Designing a minibinder against a UPF0149 family protein from Pseudomonadota

Target sequence: MSAMATSYIVCSRALARARTELGAAECHGLLCGMLCGVEERAPQRWLEEVLGPPARVQKGKDDCRDELLRVLTETVRTLWSGRCNFAPLLPDDNAGLGVRSKALAAWCSGFLYGIGSAGDDVEARLSKNALEVLSDFSEVTRLRNDAKESKSSEADYSEIVEYMRAGVMLIFEELQGGPQPGDTVHRLH

Starting binder sequence: DEAEEFFSQQLEALESGEADPATIIYRILKFARGMSPEEREEILDRAANNPDFPPTSVEYLQDFFSQ

The two are predicted to dock like this:
């Protein structure tokens, strides 16, 4: 059982205990999309979208907030590392393909919603290749609404997940990780 | 200097309610990408000694910087 699969189960349980409307995959997709597009306000907006306004937080939601903060910091660490170790939060291969495919579609739906919340200028800032990734994510959400199981679907699922890993990192790099003042002009002393 | 000014701004935003703790954590993580280990320790010490800064937020920063 990989560390990512363990994180999916822990996050799913926390979300269920807090009686949230989002599953773990959609919740993580939403975070990643907001990190790409909304920048500094992404964590607050993400937590409000998942848990609701903080004024009425219940005890189950306090534990969920702690788990969501762990998901946030791990996601930021892997997206900002400059290595190809980012991964969507999805069920492991022990889950049936139908369960994994629904989670994949939910993840893409969350991502598209999150990046779209940044407004109109995001698409103007993306390369043709990155715009194609967004279009492909939209296709994934549409196909999963109508999809039927097949034996070749295991290979297709794996290829889509690898495409998603690369595509998210491309979009993130173009919007947040390009030449930044902090990379070359940060004053350390 | 730049790090000290940045952290003071984040404490003001937290104390005024302009930003919540999760937003402040994210801003610190983003800023710290270019920091030296010494600067990171200073930020952690200041966060740990601020009563408005939640202890769980300090723990998340510690975990992040230990990597």
């Amino acid at each position: 059982m990989s560390a990512m699969a363990t994180s999916y189960i822990v996050c799913s349980r926390a979300l269920a205990r807090a009686r949230t409307e989002l599953g773990a995959a959609e919740c993580h997709g939403l975070l990643c999309g907001m990190l790409c597009g909304v920048e500094e306000r992404a964590p607050q907006r993400w937590l409000e979208e998942v848990l609701g306004p903080p004024a009425r937080v219940q005890k189950g939601k306090d534990d969920c907030r702690d788990e969501l903060l762990r998901v946030l910091t791990e996601t930021v660490r892997t997206l900002w590392s400059g290595r190809c170790n980012f991964a969507p939060l999805l069920p492991d291969d022990n889950a049936g393909l139908g369960v994994r495919s629904k989670a994949l579609a939910a993840w893409c739906s969350g991502f598209l919603y999150g990046i779209g919340s940044a407004g109109d200028d995001v698409e103007a800032r993306l390369s043709k290749n990155a715009l194609e990734v967004l279009s492909d994510f939209s296709e994934v959400t549409r196909l999963r609404n109508d999809a039927k199981e097949s034996k070749s679907s295991e290979a297709d699922y794996s290829e889509i997940v690898e495409y998603m890993r690369a595509g998210v990192m491309l979009i993130f790099e173009e919007l947040q990780g390009g030449p930044q003042p902090g990379d070359t002009v940060h004053r350390l002393h | 200097d730049e790090a000290e000014e940045f952290f003071s701004q984040q404490l003001e935003a937290l104390e005024s309610g302009e930003a919540d703790p999760a937003t402040i954590i994210y801003r610190i993580l983003k800023f710290a990408r270019g920091m030296s280990p010494e600067e990171r320790e200073e930020i952690l010490d200041r966060a740990a000694n601020n009563p408005d800064f939640p202890p769980t937020s300090v723990e998340y920063l510690q975990d992040f910087f230990s990597q």

All structures and binding effects here were predicted rather than measured, and they may be mistaken.

Mutant 1. The change p.Glu39Asp left predicted affinity about the same. It shortened an acidic side chain in the binder's third helix. Neither version could be placed reliably on the target, so there were no contacts to compare, and the starting design remained the template.

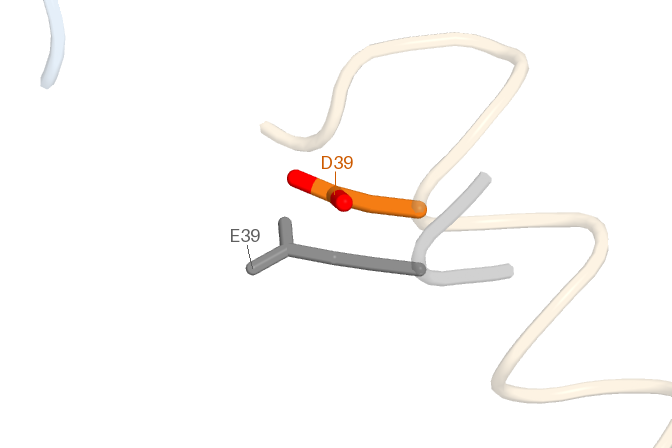
Binder change p.Glu39Asp, with the old side chain gray and the new one orange; target residues are blue in close-ups, but none is near enough to appear here. The close-ups each come from a single predicted structure, whose polar contacts are dashed; the text follows the consensus of the predictions, so the two can differ.

Mutant 2. Together, p.Asp20Ile and p.Arg27Ala were computed to be unfavorable. They replaced charged side chains with nonpolar ones in a binder loop and the second helix. The binding mode remained uncertain, leaving no structural explanation and no way to separate the two effects. Both were dropped.

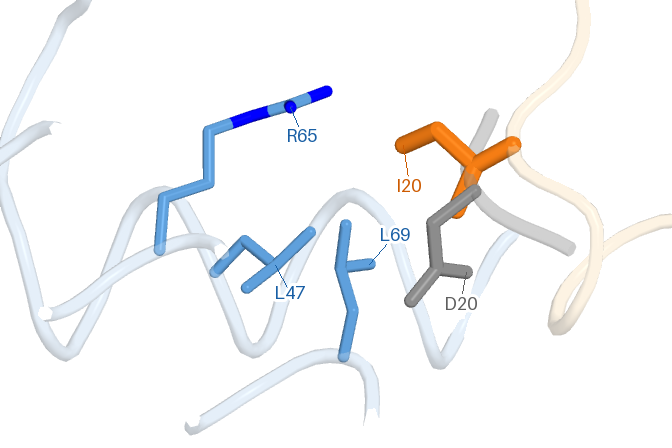
Binder change p.Asp20Ile, with target Leu47, Arg65 and Leu69.

Mutant 3. With p.Thr23Ile, predicted affinity was much higher. Where the template had no dependable placement, this mutant settled against the target, with Ile23 in its second helix resting on target Gln44 and Leu69. Isoleucine keeps threonine's branched shape but trades the hydroxyl for more hydrocarbon, which probably suited the leucine and the nonpolar part of the glutamine side chain. This became the template.

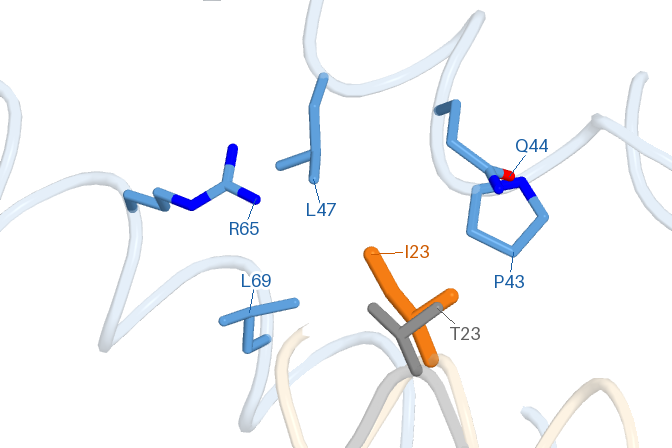
Binder change p.Thr23Ile, with target Pro43, Gln44, Leu47, Arg65 and Leu69.

Mutant 4. The change p.Gln67Met was expected to reduce affinity sharply. Gln67, the binder's C-terminal residue, had lain against target Arg83, and with methionine the whole complex became uncertain. A polar amide may suit this exposed spot better than a hydrophobic chain, although one terminal contact hardly explained so large a loss. Glutamine stayed.

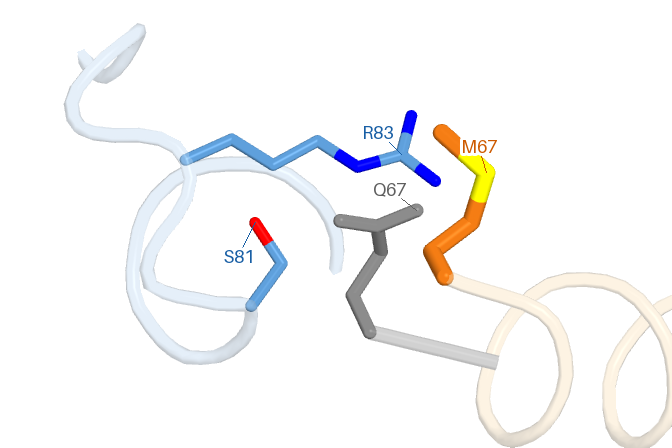
Binder change p.Gln67Met, with target Ser81 and Arg83.

Mutant 5. Combining p.Tyr26Trp and p.Phe64Ile gave far lower predicted affinity. Binder Tyr26 had sat against target Leu35, Pro43 and Trp80 while hydrogen bonding to the backbone of target Glu39. Tryptophan kept Leu35 and Pro43 and reached Val76, but lost Trp80 and the hydrogen bond. In the binder's fourth helix, Phe64 had leaned on target Trp80 and Ser81, whereas isoleucine only grazed Arg77 and Trp80. The binder shifted, and its Lys30 came off target Glu39. Poorer packing around target Trp80 was a plausible cause, but either change could have been responsible, and neither was kept.

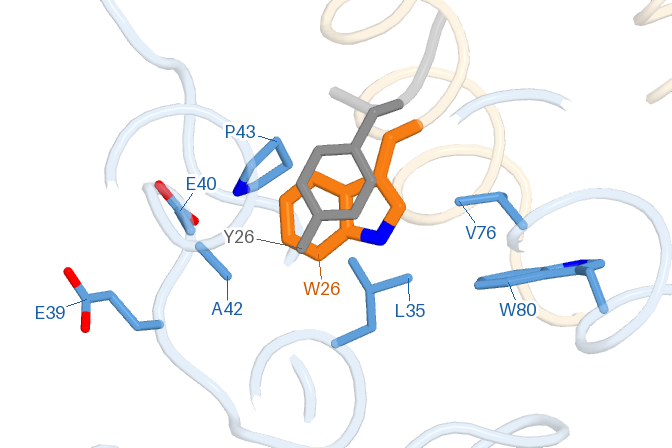
Binder change p.Tyr26Trp, with target residues including Leu35, Glu39, Pro43, Val76 and Trp80.

Mutant 6. The pair p.Met35Leu and p.Arg40Gly was computed to be strongly unfavorable. Neither binder residue, in a loop and the third helix respectively, had touched the target consistently, yet the mutant could no longer be docked with confidence. Glycine may have loosened the helix, but the contacts offered no explanation. The template was unchanged.

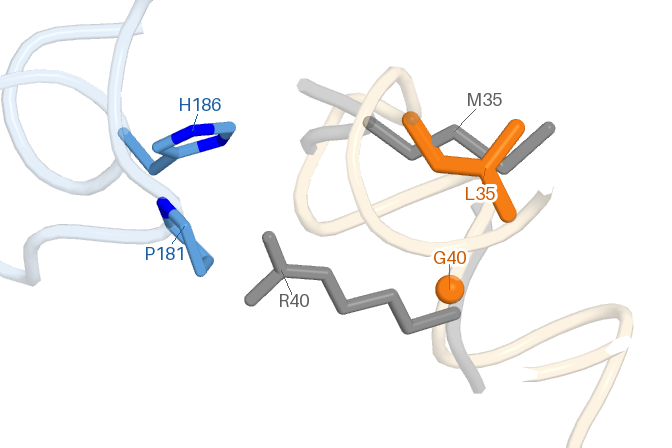
Binder changes p.Arg40Gly and p.Met35Leu, with target Pro181 and His186.

Mutant 7. Predicted affinity fell steeply with p.Tyr60Gly. From the binder's fourth helix, Tyr60 had packed against target Thr73 and Arg77 and hydrogen bonded to their backbone. Glycine left no well-defined complex, presumably because it removed both the ring and the hydroxyl, and perhaps weakened the helix too. Tyrosine was retained.

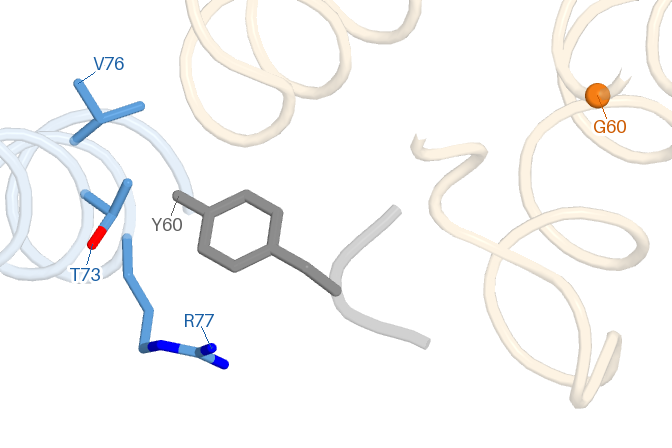
Binder change p.Tyr60Gly, with target Thr73, Val76 and Arg77.

Mutant 8. The change p.Arg40Ile was expected to reduce affinity. Neither side chain engaged the target steadily, but the binder moved. Its Tyr26 and Leu29 reached target Val76, and its Arg27 formed a salt bridge with target Glu40. Meanwhile, binder Ala22 left target Leu69, Lys30 left target Glu39, and Tyr60 lost its bond to the backbone of target Thr73. The effect seemed indirect, and the new contacts evidently did not compensate. The change was discarded.

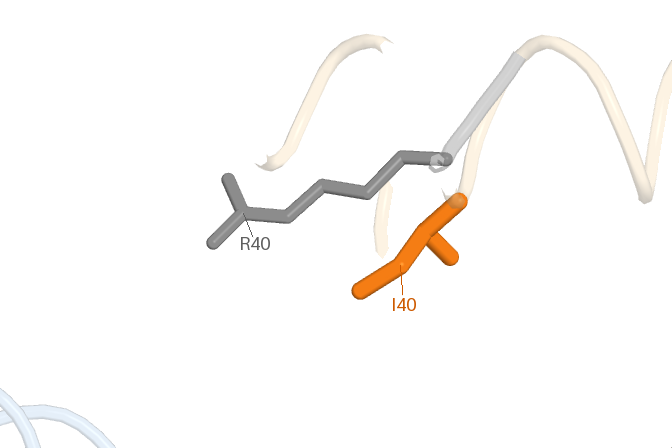
Binder change p.Arg40Ile, with no target residue close enough to draw.

Mutant 9. Reversing a charge with p.Arg27Glu was expected to enhance affinity. In the second helix, Arg27 had only brushed target Gln44, and glutamate made no lasting contact. As the binder repositioned, its Tyr26 gained target Val76 and its Arg33 hydrogen bonded to target Gln176. Binder Lys30 replaced Tyr26 in bonding to the backbone of target Glu39, though it stopped packing on that residue, and binder Tyr60 lost its bond to the target Thr73 backbone. The benefit probably came from this reseating, and the mutant became the template.

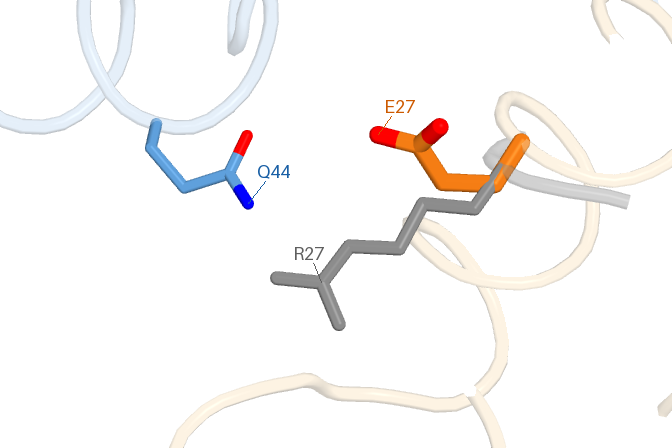
Binder change p.Arg27Glu, with target Gln44.

Mutant 10. Introducing p.Ala22Ser with p.Tyr60Asn was computed to be highly unfavorable. Serine still touched target Leu69, as binder Ala22 had, but brought a hydroxyl to a hydrophobic neighbor. Binder Tyr60 had hydrogen bonded to target Thr73, while the shorter asparagine held no stable contact. The loss of tyrosine was a likely contributor, given mutant 7, though serine could have added to the cost. Neither was carried forward.

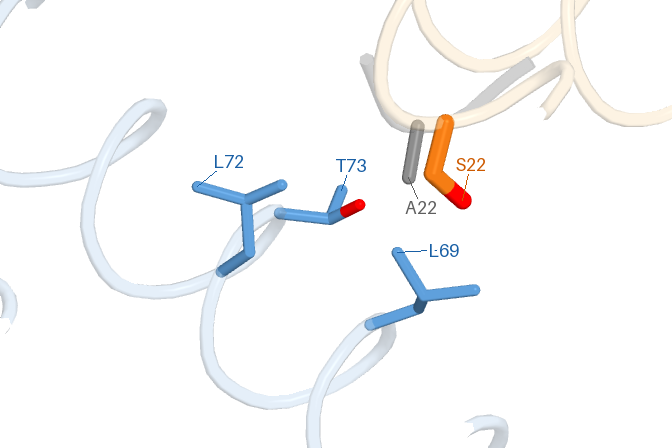
Binder change p.Ala22Ser, with target Leu69, Leu72 and Thr73.

Mutant 11. Predicted affinity was higher with p.Phe6Tyr and p.Phe31Asn. These positions, in the binder's first and second helices, had no persistent target contact before or after. The binder shifted so that its Ala22 reached target Leu72, Lys30 replaced Arg33 in bonding to target Gln176, and Tyr60 moved its hydrogen bond from target Thr73 to the Arg77 backbone. Binder Phe64 came away from target Thr73. The more polar side chains may have altered how the helices sat together, but their separate effects were unknown. Both entered the template.

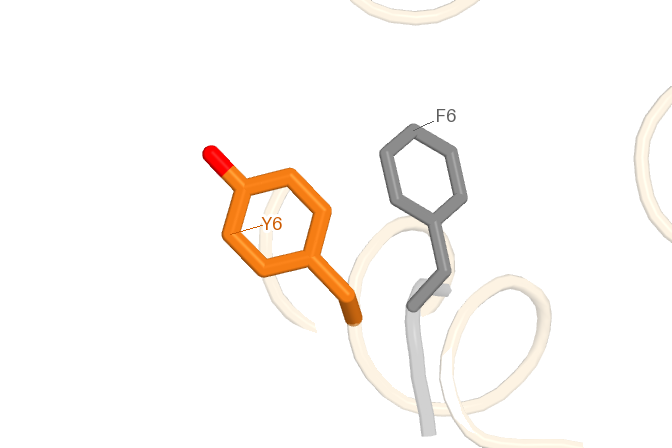
Binder change p.Phe6Tyr, with no target residue close enough to draw.

Mutant 12. The changes p.Pro21Ala and p.Leu29Val, both in the second helix, were computed to be favorable. Position 21 stayed clear of the target, and the smaller valine kept leucine's contact with target Trp80. Binder Arg33 gained a hydrogen bond to the backbone of target Gln176, and binder Tyr60 switched its backbone partner from target Arg77 to Trp80. A more relaxed helix start or a closer fit beside Trp80 might have helped, but neither change was tested alone. This was the new template.

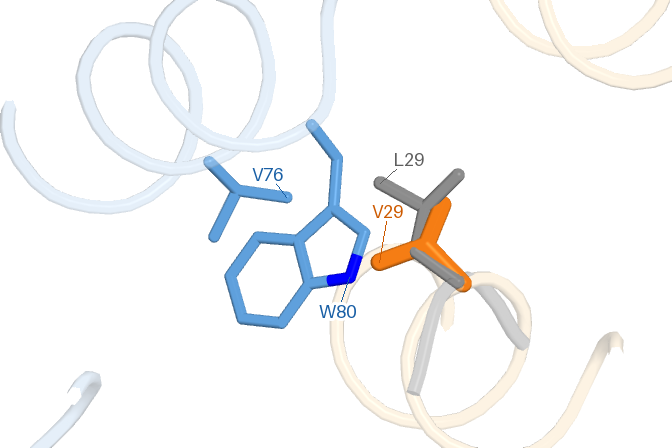
Binder change p.Leu29Val, with target Val76 and Trp80.

Mutant 13. With p.Arg33Val, predicted affinity hardly moved. At the end of the binder's second helix, Arg33 had hydrogen bonded to the backbone of target Gln176, Gly177 and Gln180 and lain against Gly177. Valine maintained none of this. Such bonds may add little when they compete with water and restrain a flexible side chain. The template kept arginine.

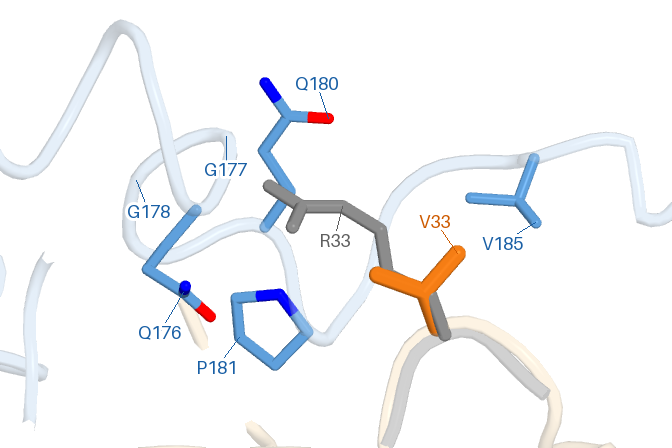
Binder change p.Arg33Val, with target residues including Gln176, Gly177 and Gln180.

Mutant 14. The change p.Glu2Pro was computed to be about neutral. Neither residue made regular contact with the target, and proline is often tolerated in the first turn of a helix, where this one sat. It was not adopted.

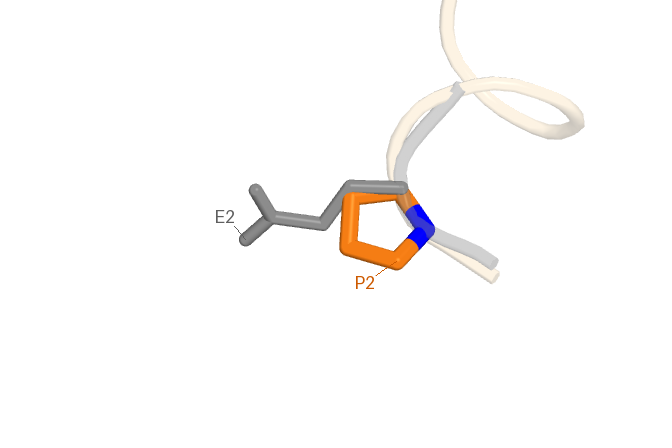
Binder change p.Glu2Pro, with no target residue close enough to draw.

Mutant 15. Pairing p.Glu2Pro with p.Tyr26Met was expected to reduce affinity greatly. Binder Tyr26 had nestled among target Leu35, Pro43, Val76 and Trp80, whereas the mutant had no trustworthy binding mode. Since the proline alone was neutral, methionine was the likely cause. Its flexible chain probably could not fill this hydrophobic site as the flat, rigid ring did. The template stood.

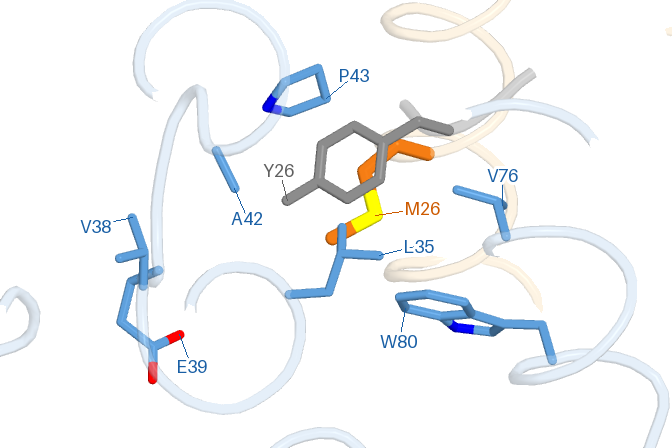
Binder change p.Tyr26Met, with target residues including Leu35, Pro43, Val76 and Trp80.

Mutant 16. For p.Tyr26Phe with p.Gln67Asp, predicted affinity was much lower. Phenylalanine preserved the ring contacts with target Leu35, Pro43, Val76 and Trp80, but aspartate lost the contact binder Gln67 had made with target Gln180. Binder Lys30 also lost its salt bridge to target Glu39, and binder Phe64 left target Pro181. The missing hydroxyl, the shorter charged terminal residue, or both could have been responsible. Neither change was kept.

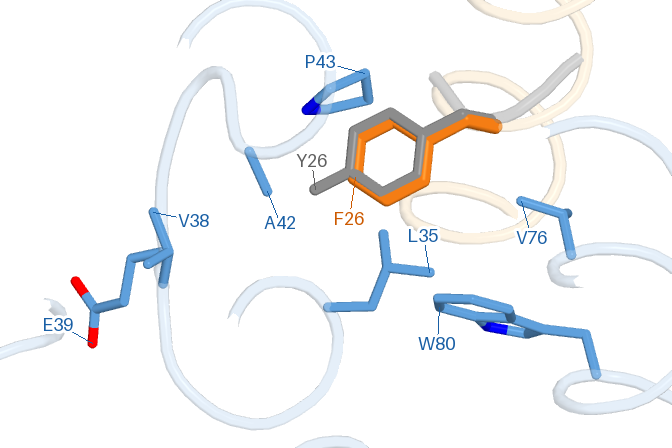
Binder change p.Tyr26Phe, with target residues including Leu35, Glu39, Pro43, Val76 and Trp80.

The best design was mutant 12, which carried p.Phe6Tyr, p.Pro21Ala, p.Thr23Ile, p.Arg27Glu, p.Leu29Val and p.Phe31Asn. Its predicted affinity was far higher than that of the starting design, and its interface was modelled with confidence.

Best binder sequence: DEAEEYFSQQLEALESGEADAAIIIYEIVKNARGMSPEEREEILDRAANNPDFPPTSVEYLQDFFSQ

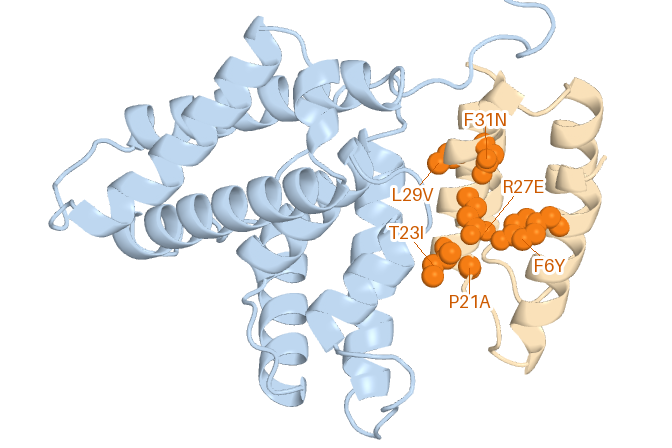
The whole final complex, with the target pale blue, the binder pale orange and side chains that differ from the start shown as orange spheres.

For this target, the predictions favored a nonpolar face on the binder's second helix. That meant isoleucine at 23 against target Pro43 and Gln44, and tyrosine at 26 among target Leu35, Pro43, Val76 and Trp80. Small hydrophobic residues flanked them, with Ala22 on target Leu69 and Leu72, and Val29 on target Trp80. The fourth helix supplied aromatic rings: Tyr60 packed on target Arg77 and bonded to the Trp80 backbone, while Phe64 covered target Trp80, Gln180 and Pro181.

Polar binder residues lined the edges. Asp20 paired with target Arg65, Lys30 with target Glu39 and Gln176, and Ser57 with target Arg77, although none was tested alone. Arg33 appeared replaceable despite its hydrogen bonds, and glutamate was preferred over arginine at 27.

The predictions argued against replacing binder Tyr26, Tyr60 or Gln67, and against replacing Arg40 even though it lay off the interface. Every mutant altering one of these had lower predicted affinity, though several carried a second change that could have shared the blame.